Engineer: A binder for this site on Cas2, a CRISPR-associated endoribonuclease from Acinetobacter, faces greasy side chains that shun water beside polar and charged ones that are costly to bury.

The target is: MSAKLHHWICSYDIRHPKRLKKIHQVLSMLGIAINYSVFYLCLNEQQYLKLCQNLQRLIHIDDDIRLYRCASLQTATIVGCIAPMGIYLMNAQGQLF

The starting nanobody is: QVQLVESGGGVVQPGRSLRLSCAASGFTDDFVAEGWYRQAPGKQRELVASITSYANLTNYADSVKGRFTISRDNSKNTMYLQMNSLKPEDTAVYYCAKFVLWDDGDPEFYWGQGTQVTVSS

Backbone model:
């Protein structure tokens, strides 16, 4: 079976605190938070398909999750200030800090 | 049938090291990630370190970066957490965990019983 790894950026907008907590829990085990509601994932095709199936079962019609295939994080360009202004983390309870 | 057993906890002074072990049995090749969580008295369980099955992508809580190292030995079916430069705020019950995505079910955590780590002067 394919062991080839691919890279994804996962962006989400979850409209309910309970579902947000669950989605965040799943993504936190599989990847790295790189921005507010954005995770980097490195998965093979089978894991990616399983993740999509699991996420689809966890969300509701008002929720939005997008996964974009990308190159590795090493190719990222940062424009502007790296300071934390305007960037917030969300904990499992849906609180900004 | 599925079991995770932690060992290696104890009472140590600040600045010392401990190595936690998590022996796994009864698991198939279906797990996707594994790691360590901890729970301090009066607080919620939090992720300390994780490692993915295929990519070896590791993630660490900010409070432990540079001090803790997650690793595994697949030949012994055992996961480790090397904890260096321990601080009083590291005091907690430490749980090993495996995280599985199912084809036709909800994502599932499997947890060990926990091992106490106490860092006090």

Analyst: All structures and binding changes here are computed predictions, not observations. Numbering is sequential along each chain, not by an antibody scheme. Each trial mutates the parent sequence, the best binder so far.

Engineer: What does p.Ala33Phe/p.Asn59Arg/p.Phe109Gly do, with one mutation in each CDR?

Analyst: Computed binding goes down. In the parent sequence, Ala33 and Phe109 rest against target Met29, and Asn59 hydrogen-bonds to the backbone of target Gly31. The variant cannot be placed reliably, so crowding at 33, a lost bond at 59 and a missing ring at 109 are only possible causes.

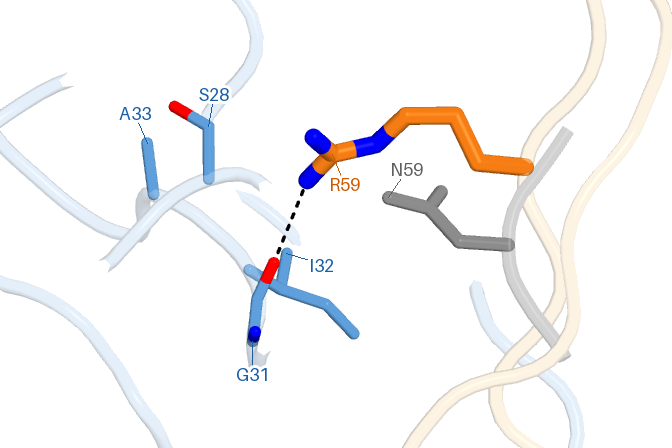
The p.Asn59Arg mutation, old side chain gray and new orange, with target Ser28, Gly31, Ile32 and Ala33 in blue. In every panel, a dashed line is a polar contact in that particular model; the text counts only contacts that most of the models share.

Engineer: And p.Glu34Thr/p.Asn56Gly/p.Trp102Tyr?

Analyst: The predicted effect is neutral. Binder positions 34 and 56 hardly engage the target, and 102 bonds to target Asn54 and Arg57 through its backbone with either ring. Binder Leu47 picks up target Ser28, without evident benefit.

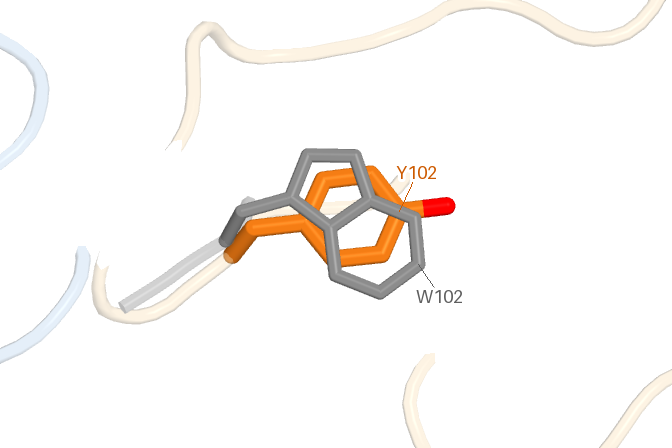
A close-up of p.Trp102Tyr, with no target residue near enough to draw.

Engineer: How about p.Asp30Asn/p.Gly35Lys/p.Ala55Arg?

Analyst: It is a poorer predicted binder. Binder Ala55 originally sits against target Leu5 and Cys42, while positions 30 and 35 graze target Lys50 and Met29. No dependable pose emerges, but long, charged side chains may fit badly where small ones stood.

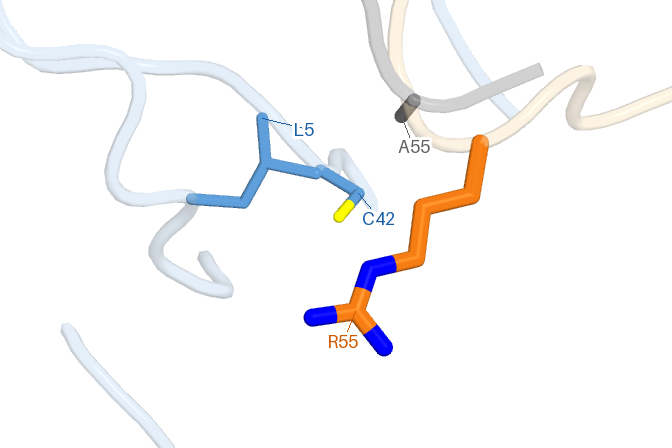
Target Leu5 and Cys42 beside p.Ala55Arg, overlaid on the earlier pose.

Engineer: What follows from p.Glu34Leu/p.Ser50Tyr/p.Asp103Gln?

Analyst: That combination is expected to hurt. Binder Ser50 lies against target Met29, where tyrosine may be too large, and glutamine cannot reproduce the salt bridge from binder Asp103 to target Lys50. The new arrangement is uncertain, so both explanations are inferences.

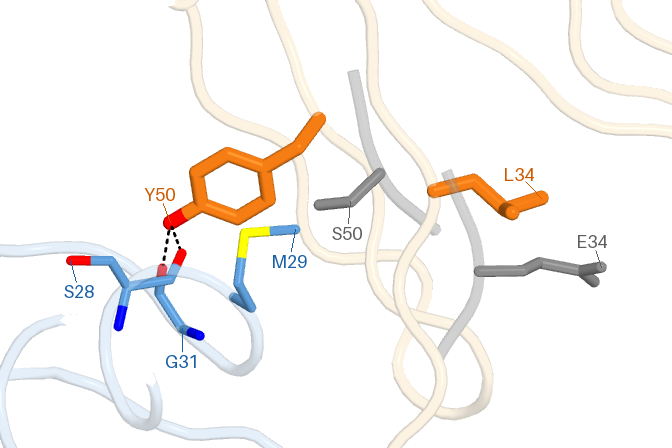
The p.Ser50Tyr/p.Glu34Leu pair with target Ser28, Met29 and Gly31.

Engineer: What about p.Glu34Met/p.Val100Ser?

Analyst: Computed binding holds level. Neither position makes much contact, before or after. Binder Leu47 and Tyr54 gain target Ser28 and Leu5, perhaps offsetting the loss of binder Asp103's salt bridge.

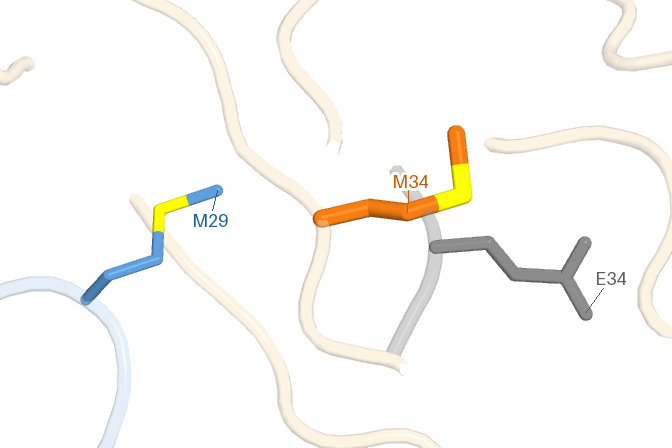
Target Met29 beside p.Glu34Met.

Engineer: And p.Gly35Asp/p.Thr52Ser?

Analyst: The predicted effect is negative. Aspartate may force a charge near target Met29, and serine removes a methyl where binder Thr52 meets target Leu30. Without a trustworthy pose, neither can be singled out.

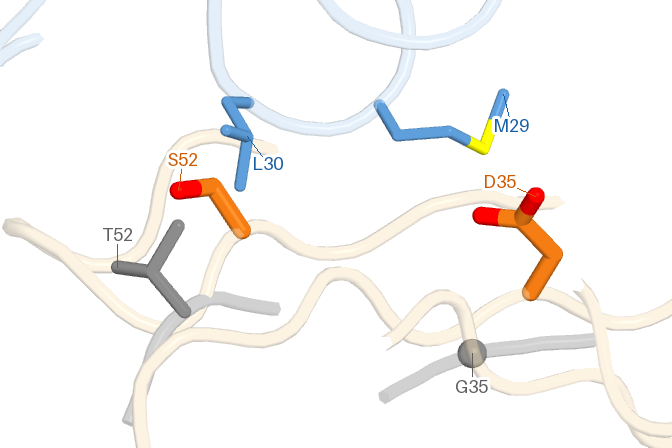
The p.Thr52Ser/p.Gly35Asp pair with target Met29 and Leu30.

Engineer: How does p.Phe99Leu/p.Trp102Tyr/p.Asp103Glu fare, all in CDR3?

Analyst: It is a far better predicted binder and becomes the parent sequence. Leu99 meets target Val26, Met29 and Leu30 as phenylalanine did; its branched shape may suit this aliphatic patch better. Tyr102 keeps the backbone bonds, and Glu103 lies against target Lys50 without the salt bridge. Binder Val32 and Ser53 gain target Gln47, and binder Leu47 gains target Ser28. Tyr102 already appeared in a neutral trial, but none of the three is isolated.

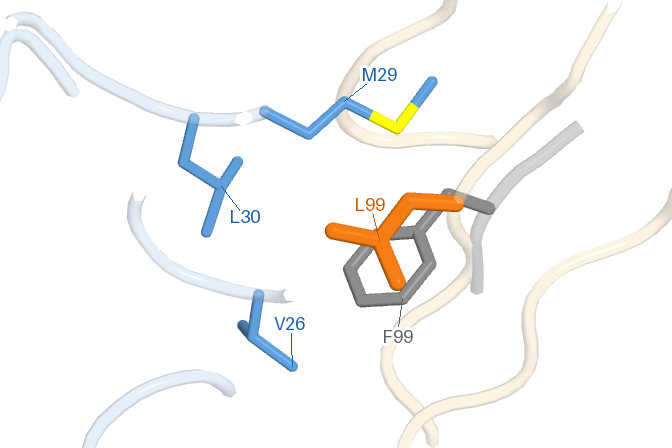
Target Val26, Met29 and Leu30 around p.Phe99Leu.

Engineer: What does p.Val32Ile/p.Gly35Asp do in CDR1?

Analyst: Computed binding goes down sharply. Binder Val32 fits against target Leu30 and Gln47, where isoleucine might crowd. The variant has no reliable placement, like the earlier one carrying Asp35, which casts suspicion on that charge.

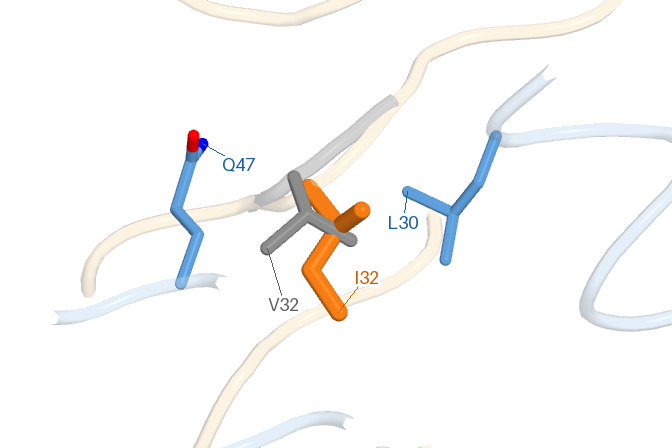
Target Leu30 and Gln47 with p.Val32Ile, overlaid on the earlier pose.

Engineer: And p.Val32Ser/p.Thr52Glu?

Analyst: It roughly ties with the parent sequence by the score. Both positions give up their packing against target Leu30. Binder Phe31 now reaches target Leu30 and Leu43, and binder Asp30 forms a salt bridge with target Lys50, which may compensate.

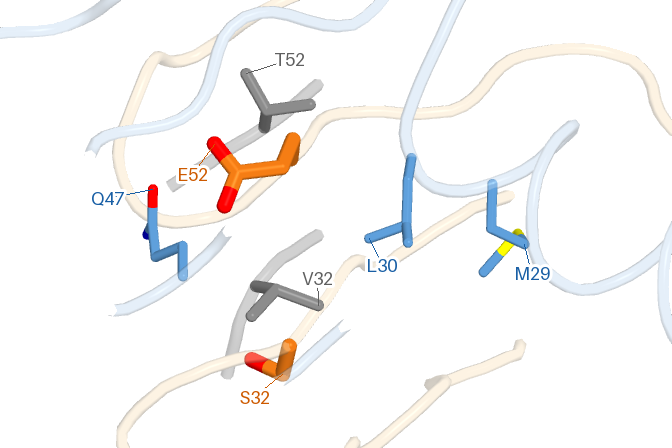
The p.Thr52Glu/p.Val32Ser pair with target Met29, Leu30 and Gln47.

Engineer: What about p.Asp104Thr/p.Pro107Phe in CDR3?

Analyst: This variant is inferior by the score. Binder Pro107 nestles among target Val26, Asn54 and Leu58, whereas phenylalanine keeps only Val26. Binder Thr104 stays peripheral, and Tyr102 loses its bond to target Asn54. Proline's rigid ring may help shape the loop.

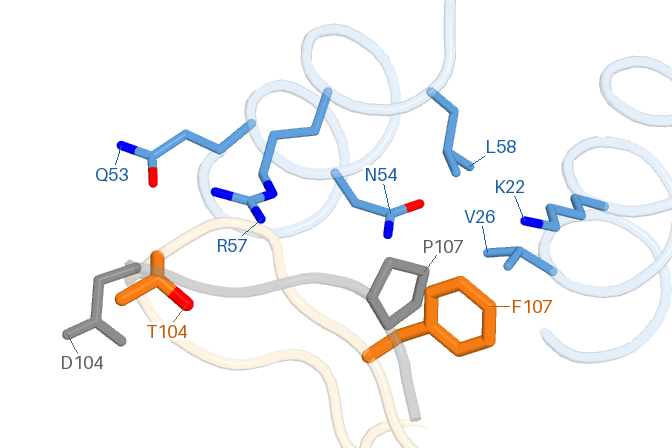
The p.Pro107Phe/p.Asp104Thr pair with target Lys22, Val26, Gln53, Asn54, Arg57 and Leu58.

Engineer: What comes of p.Gly35Gln/p.Ser50Leu?

Analyst: The predicted effect is strongly negative. Both new side chains contact target Met29, and Gln35 even hydrogen-bonds to its backbone. However, binder Ala33, Leu47 and Thr52 lose target Met29, Ser28 and Leu30, respectively. The added bulk probably props the surfaces apart.

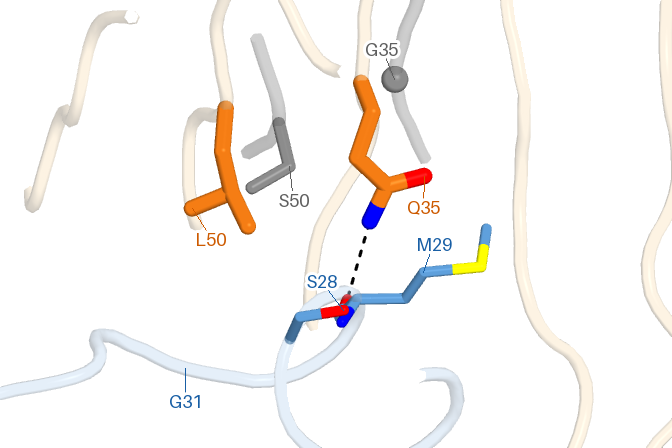
Target Ser28, Met29 and Gly31 with p.Ser50Leu/p.Gly35Gln.

Engineer: And p.Ala33Ile/p.Thr52Ile/p.Leu101Ser?

Analyst: It is expected to hurt badly. Binder Leu101 spans target Lys50, Leu51 and Asn54, a surface serine is unlikely to cover, and the isoleucines may crowd target Met29 and Leu30. The modelled complex is too uncertain to tell these causes apart.

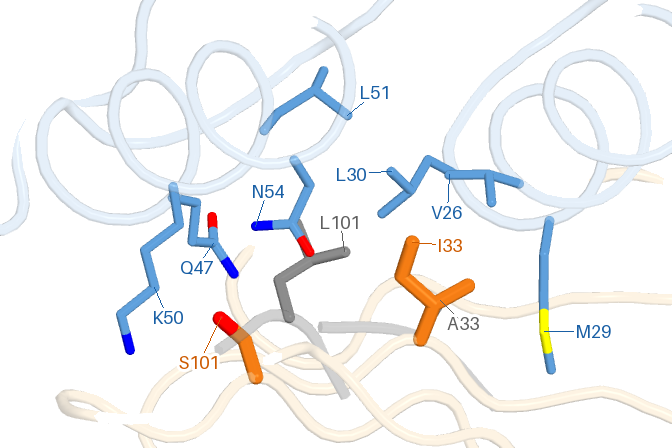
The p.Leu101Ser/p.Ala33Ile pair on the earlier pose, with target Val26, Met29, Leu30, Gln47, Lys50, Leu51 and Asn54.

Engineer: How about p.Tyr54Glu/p.Asp106Glu?

Analyst: Computed binding goes up, and this becomes the parent sequence. In CDR2, Glu54 retains tyrosine's contact with target Gln47. In CDR3, Asp106 only skimmed target Asn54 and Arg57, while the longer Glu106 reaches target Leu58. Binder Asp104 also gains a salt bridge to target Arg57. The extra reach may seat the loop better, though either mutation could be responsible.

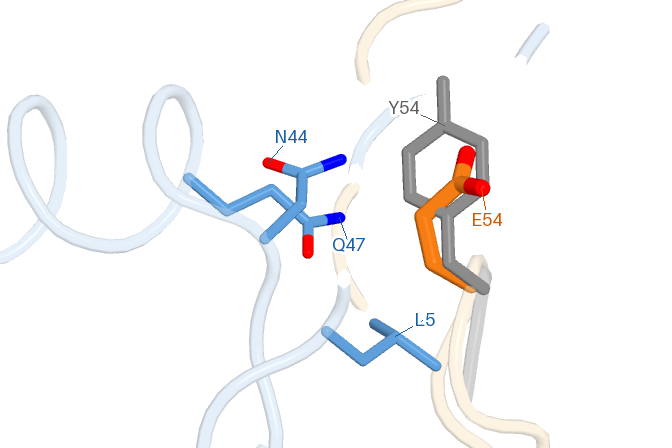
Target Leu5, Asn44 and Gln47 around p.Tyr54Glu.

Engineer: What does p.Gly35Tyr/p.Leu57Val give?

Analyst: A much poorer predicted binder. Binder Leu57 touches target Ile32, Tyr40 and Gly94, which valine may be too short to reach, while tyrosine may clash near target Met29. No credible pose is available to check either idea.

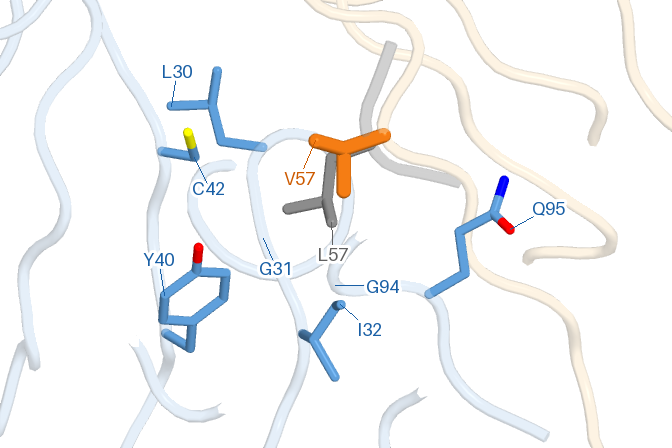
The p.Leu57Val mutation on the earlier pose, with target Leu30, Gly31, Ile32, Tyr40, Cys42, Gly94 and Gln95.

Engineer: And p.Leu99Asn/p.Pro107Gln?

Analyst: It is far inferior by the score. Asn99 keeps target Met29 but loses Val26 and Leu30, and Gln107 only brushes the target. Binder Glu103 gains a salt bridge to target Lys50, while binder positions 102, 104 and 106 lose contacts. Polar amides seem ill suited to this greasy patch.

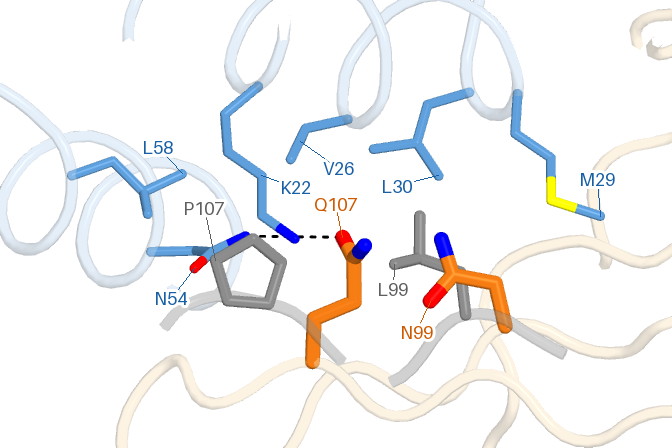
The p.Pro107Gln/p.Leu99Asn pair with target Lys22, Val26, Met29, Leu30, Asn54 and Leu58.

Engineer: What about p.Glu34Met/p.Leu99Gly/p.Glu106Asp?

Analyst: Computed binding goes down steeply. Gly99 abandons nearly all of leucine's packing, probably leaving a cavity. Asp106 loses target Leu58, and binder Asp104's salt bridge disappears. Met34 remains marginal and was tolerated earlier, so it is the least likely cause.

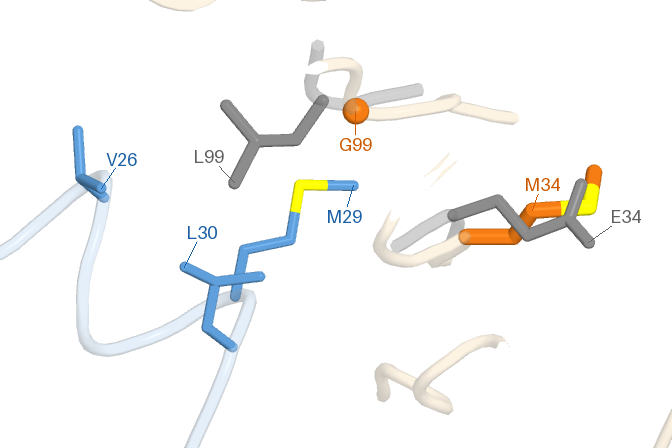
Target Val26, Met29 and Leu30 with p.Leu99Gly/p.Glu34Met.

Engineer: How does p.Glu54Val/p.Tyr102Arg/p.Asp104Gly fare?

Analyst: It is expected to make little difference. Val54 keeps target Gln47 and adds Leu5, Arg102 preserves the backbone bond to target Asn54, and Gly104 trades the salt bridge for backbone bonds to target Gln53 and Arg57. The parent sequence stays.

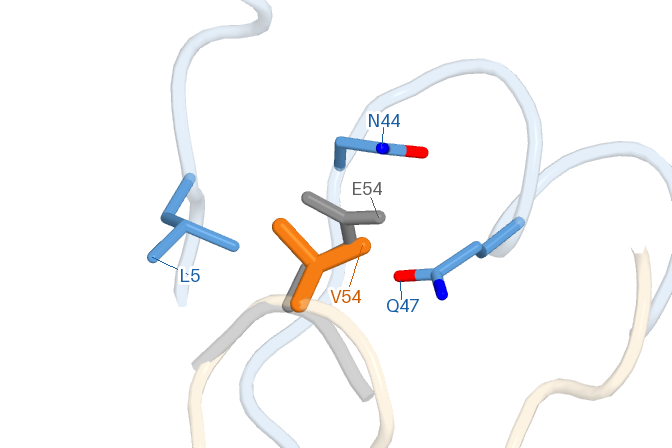
Target Leu5, Asn44 and Gln47 around p.Glu54Val.

Engineer: And p.Gly105Ala/p.Pro107Asp?

Analyst: Here the predicted effect is negative. Position 105 stays peripheral, but Asp107 holds none of proline's contacts, and binder Tyr102 and Glu106 lose target Asn54 and Leu58. A carboxylate probably prefers water to that largely nonpolar surface.

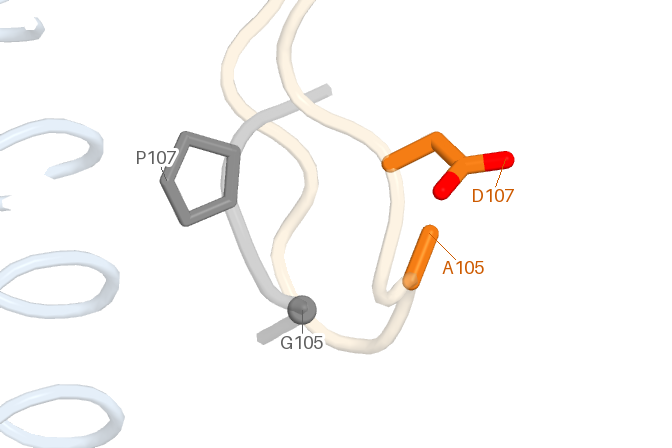
The p.Pro107Asp/p.Gly105Ala pair, old binder overlaid on the new pose, with no target residue near enough to draw.

Engineer: Which design is best overall?

Analyst: The one carrying p.Tyr54Glu/p.Phe99Leu/p.Trp102Tyr/p.Asp103Glu/p.Asp106Glu, a far better predicted binder than the start, with a confidently modelled interface.

Its sequence is: QVQLVESGGGVVQPGRSLRLSCAASGFTDDFVAEGWYRQAPGKQRELVASITSEANLTNYADSVKGRFTISRDNSKNTMYLQMNSLKPEDTAVYYCAKLVLYEDGEPEFYWGQGTQVTVSS

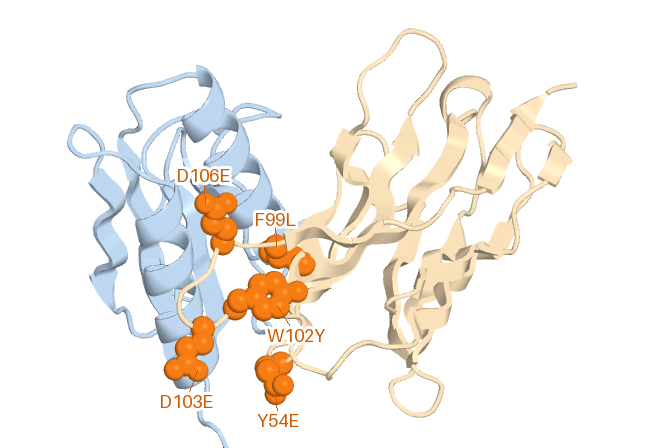
The final complex, target pale blue and binder pale orange, with side chains that differ from the start as orange spheres.

Engineer: So what does this target want from a binder?

Analyst: The predictions favor close nonpolar cover of target Val26, Met29 and Leu30 and the neighboring helix, supplied by binder Leu99, Leu101, Pro107 and Phe109. They favor small residues at binder positions 33, 35 and 50 around target Met29, with binder Ala55 and Leu57 covering the adjacent surface.

At the rim, they favor a backbone bond from binder 102 to target Asn54, which several side chains allow, and Glu106 reaching target Leu58. Binder positions 34, 54 and 104 appear more permissive. Avoid bulk or charge at 35, a polar or missing side chain at 99, and replacing Pro107. Every variant with such a change scores lower, although each also carries other mutations.